# Designing a minibinder against a bacterial peroxiredoxin

The target is a peroxiredoxin from an unclassified bacterium.

Target sequence: MGKPANSLFINLISAAPENTGKALRAGRKFLGAGWQVTLSINVEAVRILDPGIGNQLCPVAGKPVADLLRAFQAEGGQVLVGAECLKLAGLGPEHLFTDMRIAKFPLIEEALSVPGVVTLTW

Starting binder: GREIKAYADFIIRDDNGKPLLARMTESIDPETGERHLELEVSEQISEELLEEVREKYAPFFEDDDEEVEFTKKVR

Predicted starting complex, target first:
Amino acid sequence: MGKPANSLFINLISAAPENTGKALRAGRKFLGAGWQVTLSINVEAVRILDPGIGNQLCPVAGKPVADLLRAFQAEGGQVLVGAECLKLAGLGPEHLFTDMRIAKFPLIEEALSVPGVVTLTW
Amino acid sequence: GREIKAYADFIIRDDNGKPLLARMTESIDPETGERHLELEVSEQISEELLEEVREKYAPFFEDDDEEVEFTKKVR
Repeated sequence: MGKPANSLFINLISAAPENTGKALRAGRKFLGAGWQVTLSINVEAVRILDPGIGNQLCPVAGKPVADLLRAFQAEGGQVLVGAECLKLAGLGPEHLFTDMRIAKFPLIEEALSVPGVVTLTW
Repeated sequence: GREIKAYADFIIRDDNGKPLLARMTESIDPETGERHLELEVSEQISEELLEEVREKYAPFFEDDDEEVEFTKKVR
């Protein structure tokens, strides 16, 4: 009978530093407010897992995108990564950070089936 | 024209519990850099509900001490 928890599903599809920075900033803000937050890294965004790109300074935060991503996870955010997109970018499982998961259908279904889930796309 | 930077999709419920589809979109004027938020809803909603929606969802796009120009559109 209780109301479902607030849940945010961020669909990150661009690797551009302003997109990644703003998406991670939004995700961390809502984690701090007690929301469940899942970040799906897909399409071109998987390239932020390449150290050459992820270690670039994000002008939104003044920190490397990879550091923002690690902070997001440390604060309780879940990260799902598109396997096919990862392979197409020339990346592999070794590029996943600890506790990142491949975005298999059951994980996606679980995240999107939360009643009242908000999707946010960057 | 304006460049869309991000959007959020969600369901809001009116006073009777009826589900309404909603999208909030952030766009930027490429010439001035001015940002704009627009809420698109499937039906007209009360001003009270509109303010609740803005307060809950605009923070996805806005910095803590920032307010972005905001409009509503019924579709």

All structures and effects described here come from comparing computed models, and none has been measured.

## The binder's loop and first strand

Design 1 makes the replacement D64V in a binder loop, where Asp64 only grazes the target's Lys29. It ranks level with the starting binder, which remains the template. Val64 finds no lasting partner, suggesting that this position contributes little.

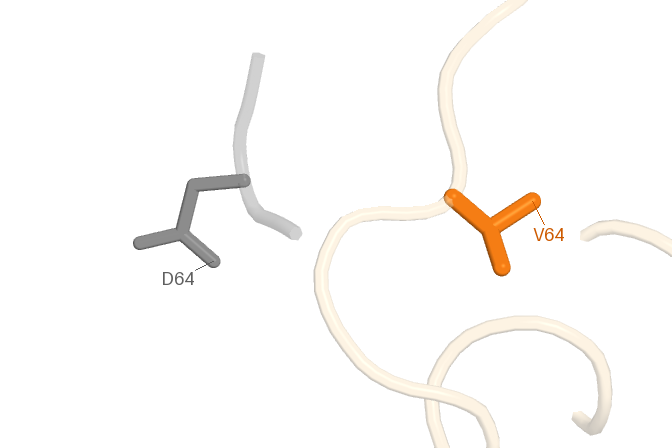
D64V, with no target residue near enough to draw; close-ups show old side chains in gray, new ones in orange and target residues in blue. Throughout, dashed lines are the polar contacts of just the one model drawn; the text follows the consensus of the predictions, so the two can differ.

Design 2 tries A6V on the first strand, where Ala6 lies against the target's Trp122. The calculation disfavors it and cannot place the binder reliably. A branched side chain may be too bulky here.

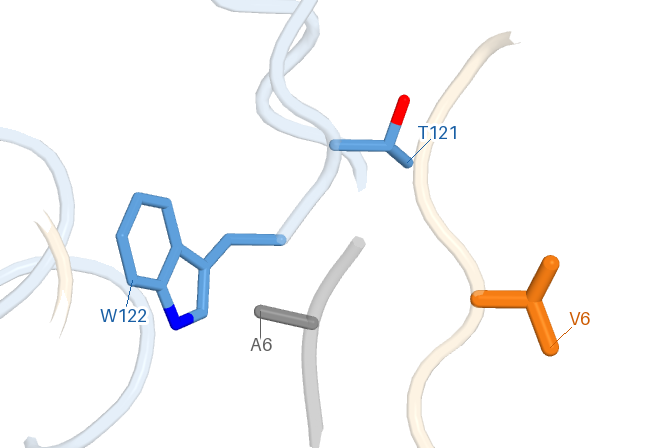
A6V beside the target's Thr121 and Trp122.

Design 3 combines Y7H and K56R. Tyr7 rests on the target's Thr121 and pairs with its backbone, while Lys56, in the binder's helix, touches the target's Trp35. The design ranks better and becomes the template. The binder shifts: His7 forms backbone hydrogen bonds to the target's Asn19 and Trp122, Ile4 and Ala6 reach the target's Glu18, and Arg56 makes only glancing contacts. Some earlier strand contacts disappear, and neither replacement can be credited alone.

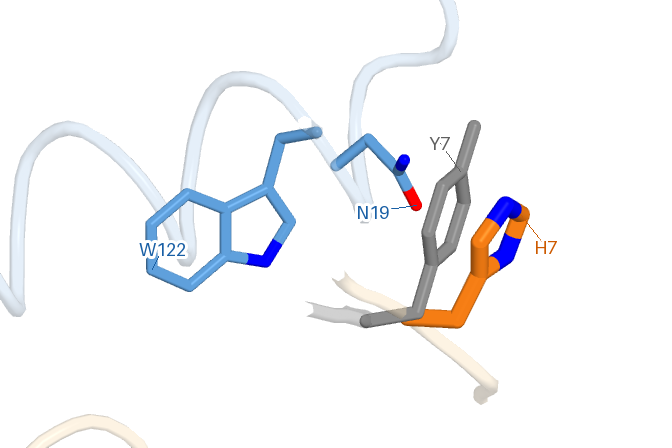
Y7H with the target's Asn19 and Trp122.

## Around the target's Glu18, Lys22 and Trp122

Design 4 brings in E26F, I28R and E62V. On the binder's second strand, Glu26 forms a salt bridge with the target's Lys22 and Ile28 has no regular partner; in the loop, Glu62 makes a backbone hydrogen bond to the target's Lys29. The result is predicted to bind much more tightly, and all three replacements enter the template. In another shift of pose, Phe26 settles on the target's Trp122, Arg28 and Lys5 form salt bridges with its Glu18, and Val62 skims its Lys22 and Lys29. Aromatic packing and charge pairing could both contribute.

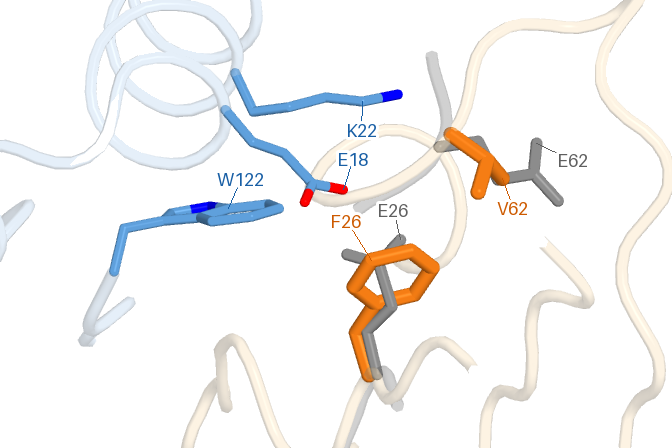
E26F and E62V with the target's Glu18, Lys22 and Trp122.

Design 5 applies F26E alone, removing the ring that covers the target's Trp122. It ranks far worse. Glu26 recovers its salt bridge with the target's Lys22, but the binder's Phe61 also loses contact with Trp122. Nonpolar cover for this tryptophan appears to be worth more than the charge pair.

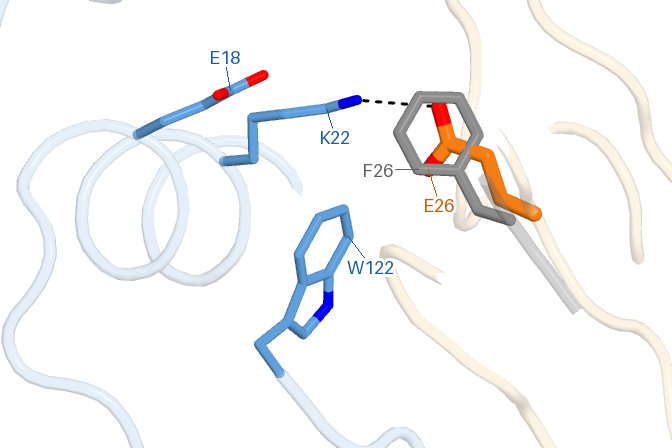
F26E with the target's Glu18, Lys22 and Trp122.

## The paired strands and the hydrophobic patch

Design 6 introduces D9L, where the binder's Asp9 pairs backbone to backbone with the target's Thr119. The replacement is predicted to be tolerated, with no gain, so the template stands. Leu9 keeps the pairing, which presumably depends little on the side chain.

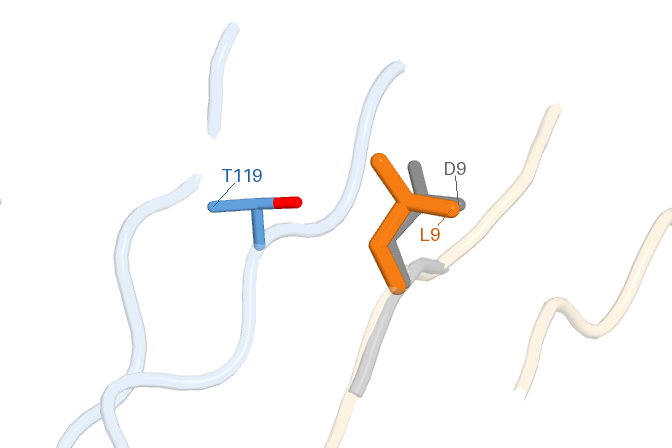
D9L opposite the target's Thr119.

Design 7 makes F60L in the binder's helix, where Phe60 contacts the target's Leu8, Phe30, Trp35, Val118 and Leu120. The calculation strongly favors it, and it becomes the template. Leu60 touches only Leu8, Phe30 and Leu120 in this patch. The shorter reach does not itself explain the gain, but leucine may fit the hollow more comfortably than a rigid ring.

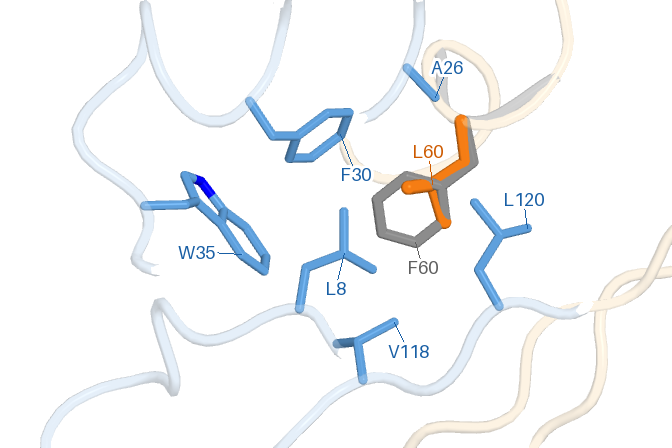
F60L among the target's Leu8, Ala26, Phe30, Trp35, Val118 and Leu120.

Design 8 pairs R56K with L60F, replacing an arginine that now lies on the target's Trp35 and the leucine in the patch. Predicted binding is much weaker. Lys56 still touches Trp35, and Phe60 regains its wider contacts. Given design 7, the phenylalanine is the likelier cause.

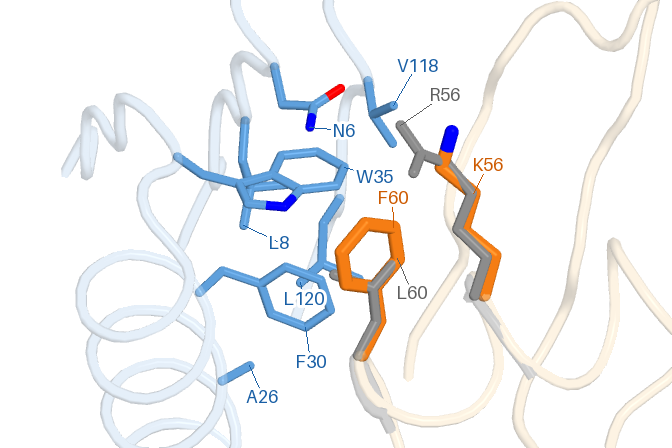
L60F and R56K near the target's Leu8, Phe30, Trp35 and Leu120.

Design 9 tests F61Y. The binder's Phe61 sits on the target's Leu120 and Trp122 and makes a backbone hydrogen bond to its Lys22. This design ranks worse. Tyr61 keeps those contacts, so the reason is unclear, though a hydroxyl may be costly in nonpolar surroundings.

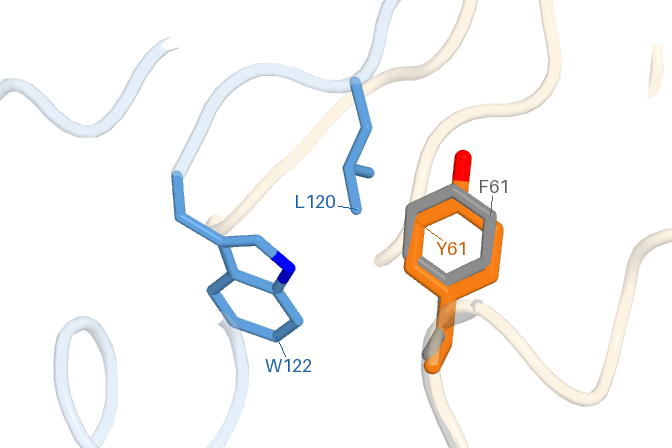
F61Y against the target's Leu120 and Trp122.

Design 10 combines A8L and L60K, at two binder residues that both touch the target's Leu120. The pair is predicted to be severely damaging, and no dependable pose emerges. Burying a charged lysine in the patch is probably costly, and Leu8 of the binder could add crowding.

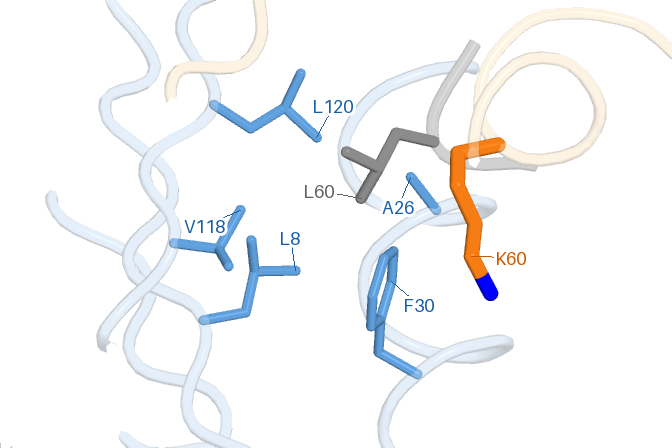
L60K with the target's Leu8, Ala26, Phe30, Val118 and Leu120.

## The first strand and its neighbors

Design 11 carries K5T, H7N and R28H. The binder's Lys5 and Arg28 form salt bridges with the target's Glu18, and Lys5 also hydrogen-bonds to its Asn19. His7, in the template's pose, rests on and pairs with the target's Thr121. The calculation disfavors the combination. Thr5 touches the target's Trp122, Asn7 keeps only the backbone pairing, and His28 has no stable partner. Losing both positive charges beside Glu18 is a plausible cause.

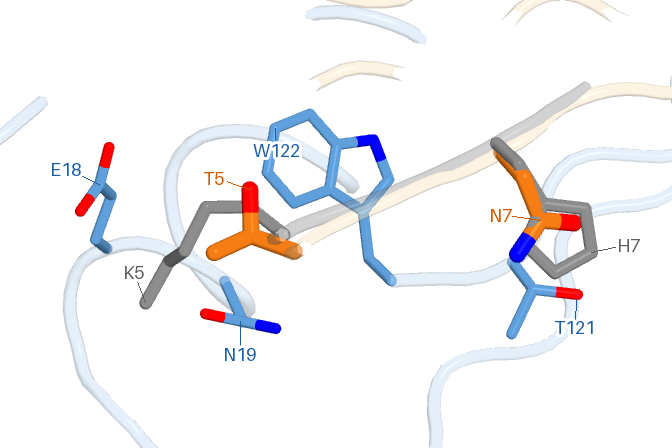
K5T and H7N with the target's Glu18, Asn19, Thr121 and Trp122.

Design 12 joins K5T with A8L, changing a partner of the target's Glu18 and the alanine on its Leu120. It ranks far below the template. Thr5 only brushes the target's Asn19 and Trp122, while the new leucine reaches its Val118 and Leu120. The lost salt bridge, added bulk between the chains, or both may be responsible.

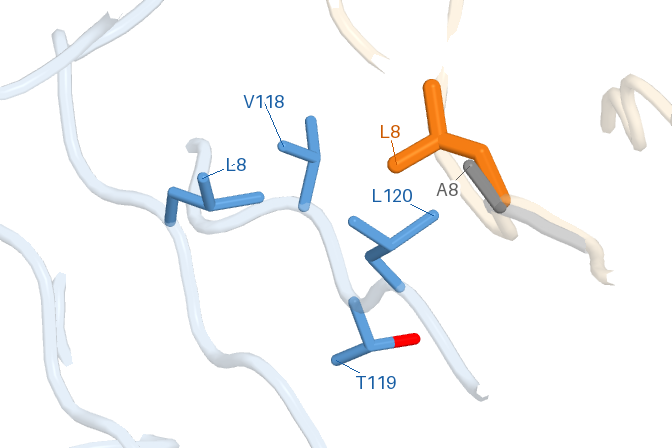
A8L with the target's Leu8, Val118, Thr119 and Leu120.

Design 13 uses F26A to trim the binder's ring on the target's Trp122. It is predicted to bind more weakly. The alanine makes no sustained contact, which supports the inference from design 5 that covering Trp122 matters.

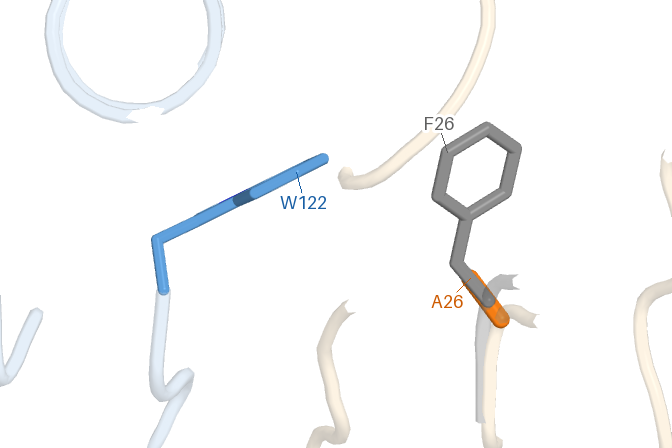
F26A beside the target's Trp122.

Design 14 couples A8P with D63A. The binder's Ala8 touches the target's Leu120, and its loop residue Asp63 forms salt bridges with the target's Arg25 and Lys29. The design ranks far worse and has no reliable pose. Proline tends to disrupt strands and alanine cannot pair charges, so either could be the cause.

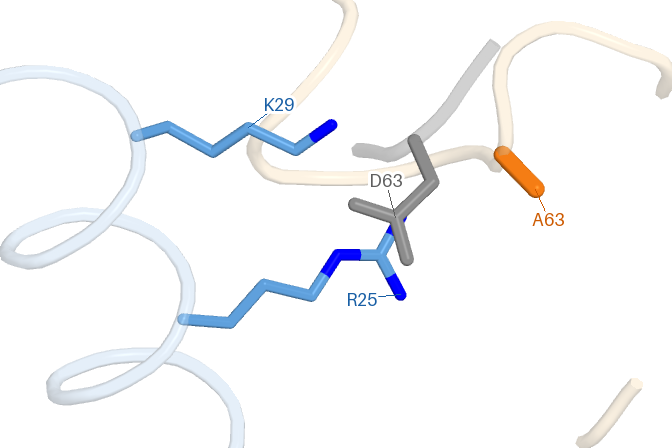
D63A with the target's Arg25 and Lys29.

## The binder's helix and facing strands

Design 15 makes Y57W and F61Y, where the binder's Tyr57 rests on the target's Val118 and Phe61 on its Leu120 and Trp122. The calculation strongly disfavors it. Trp57 stays on Val118, but Tyr61 leaves Leu120, and the binder shifts, with Arg35 taking over from Lys5 and Arg28 at the target's Glu18. The loss exceeds that for F61Y alone, so the larger ring at 57 probably adds strain.

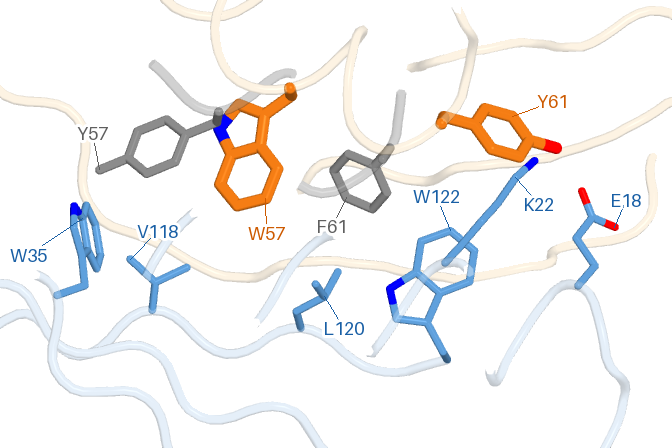
F61Y and Y57W with the target's Glu18, Lys22, Trp35, Val118, Leu120 and Trp122.

Design 16 tries H7K at the binder residue lying on and paired with the target's Thr121. The ranking is essentially unchanged, and the template is kept. Lys7 preserves the backbone pairing without the side-chain packing, which suggests that the packing is dispensable.

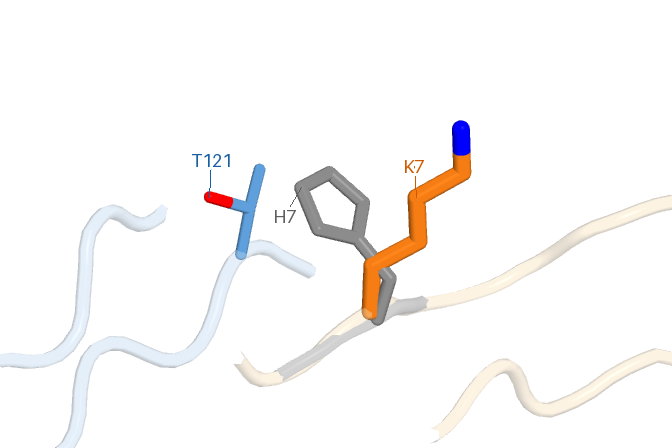
H7K opposite the target's Thr121.

Design 17 combines F26L and P59W. The binder's Phe26 covers the target's Trp122, while Pro59 touches its Phe30 and makes a backbone hydrogen bond to its Lys29. The pair is predicted to be damaging. Leu26 still reaches Trp122, and Trp59 lies against Lys29 and Phe30, but the hydrogen bond is gone, as is Asp63's salt bridge to Lys29. These losses or the smaller side chain at 26 could account for it.

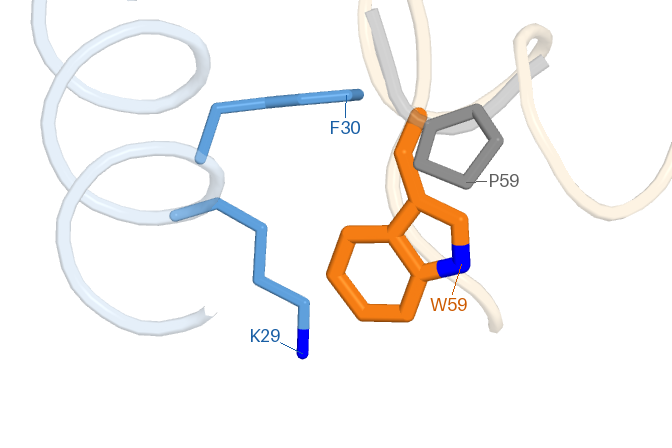
P59W with the target's Lys29 and Phe30.

Design 18 introduces Y57M, L60M and E66Y. The binder's Tyr57 touches the target's Val118, Leu60 occupies the hydrophobic patch, and Glu66 forms a salt bridge with the target's Lys22. Much weaker binding is predicted. Met57 keeps Val118, Met60 trades the target's Leu8 for its Ala26 and Trp122, and Tyr66 finds no partner. Phe26's packing and the Lys5 and Arg28 salt bridges also vanish, suggesting a disturbance that spreads across the interface.

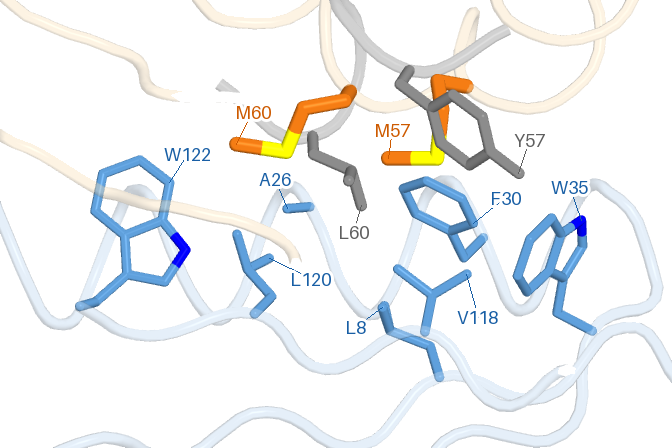
L60M and Y57M near the target's Leu8, Ala26, Phe30, Val118, Leu120 and Trp122.

Design 19 makes H7R and Y57R, at binder residues touching the target's Thr121 and Val118 respectively. It ranks far worse. Arg7 retains the backbone pairing, but the pose shifts, Arg57 hardly reaches the target's Val118 and Trp35, and Arg56 leaves Trp35. Since lysine is tolerated at 7, the charge at 57 is the stronger suspect.

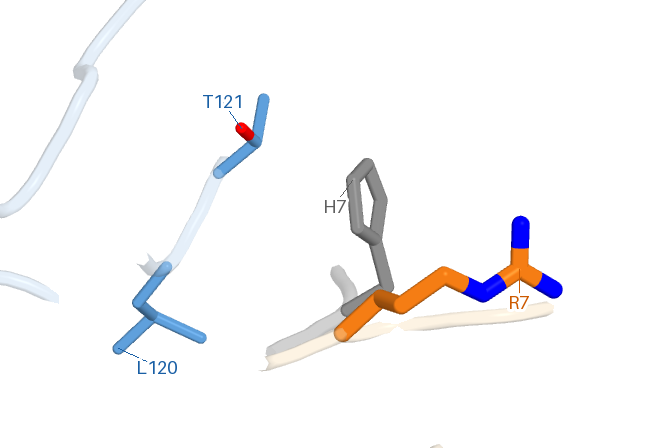
H7R with the target's Leu120 and Thr121.

## What the target asks of a binder

The best binder overall is design 7, which carries Y7H, E26F, I28R, K56R, F60L and E62V. It ranks far better than the start, and its interface is modelled with confidence.

Final binder: GREIKAHADFIIRDDNGKPLLARMTFSRDPETGERHLELEVSEQISEELLEEVRERYAPLFVDDDEEVEFTKKVR

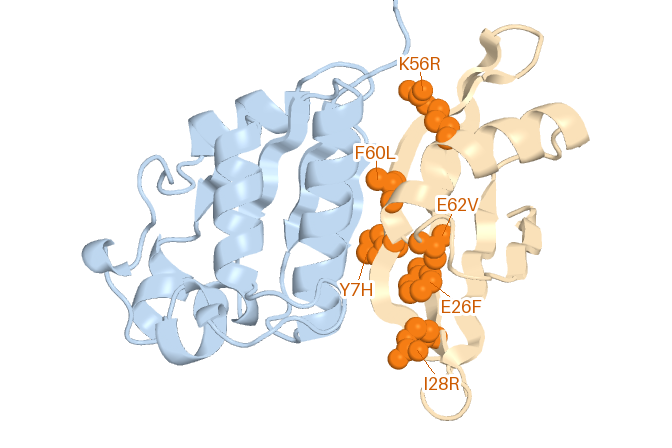
The final complex, with the target in pale blue, the binder in pale orange and the changed side chains as orange spheres.

The predictions favor a binder strand that pairs with the target's Thr119 and Thr121 through positions 9 and 7, where side chains have some freedom. Alanine is the safest choice at binder positions 6 and 8, although 8 is only ever changed alongside other positions.

The clearest predicted preferences are nonpolar: leucine at binder position 60 against the target's Leu8, Phe30 and Leu120, and phenylalanines at 26 and 61 against its Trp122. With less direct evidence, the calculations also support keeping the binder's Tyr57 and Pro59, positive Lys5 and Arg28 near the target's Glu18, and negative Asp63 and Glu66 near its Arg25, Lys29 and Lys22.

The predictions advise against leaving the target's Trp122 uncovered, adding bulk to the strand's inward face, or placing charges or hydroxyls in the hydrophobic patch. At binder position 60, they favor leucine over a larger ring that touches more of the target.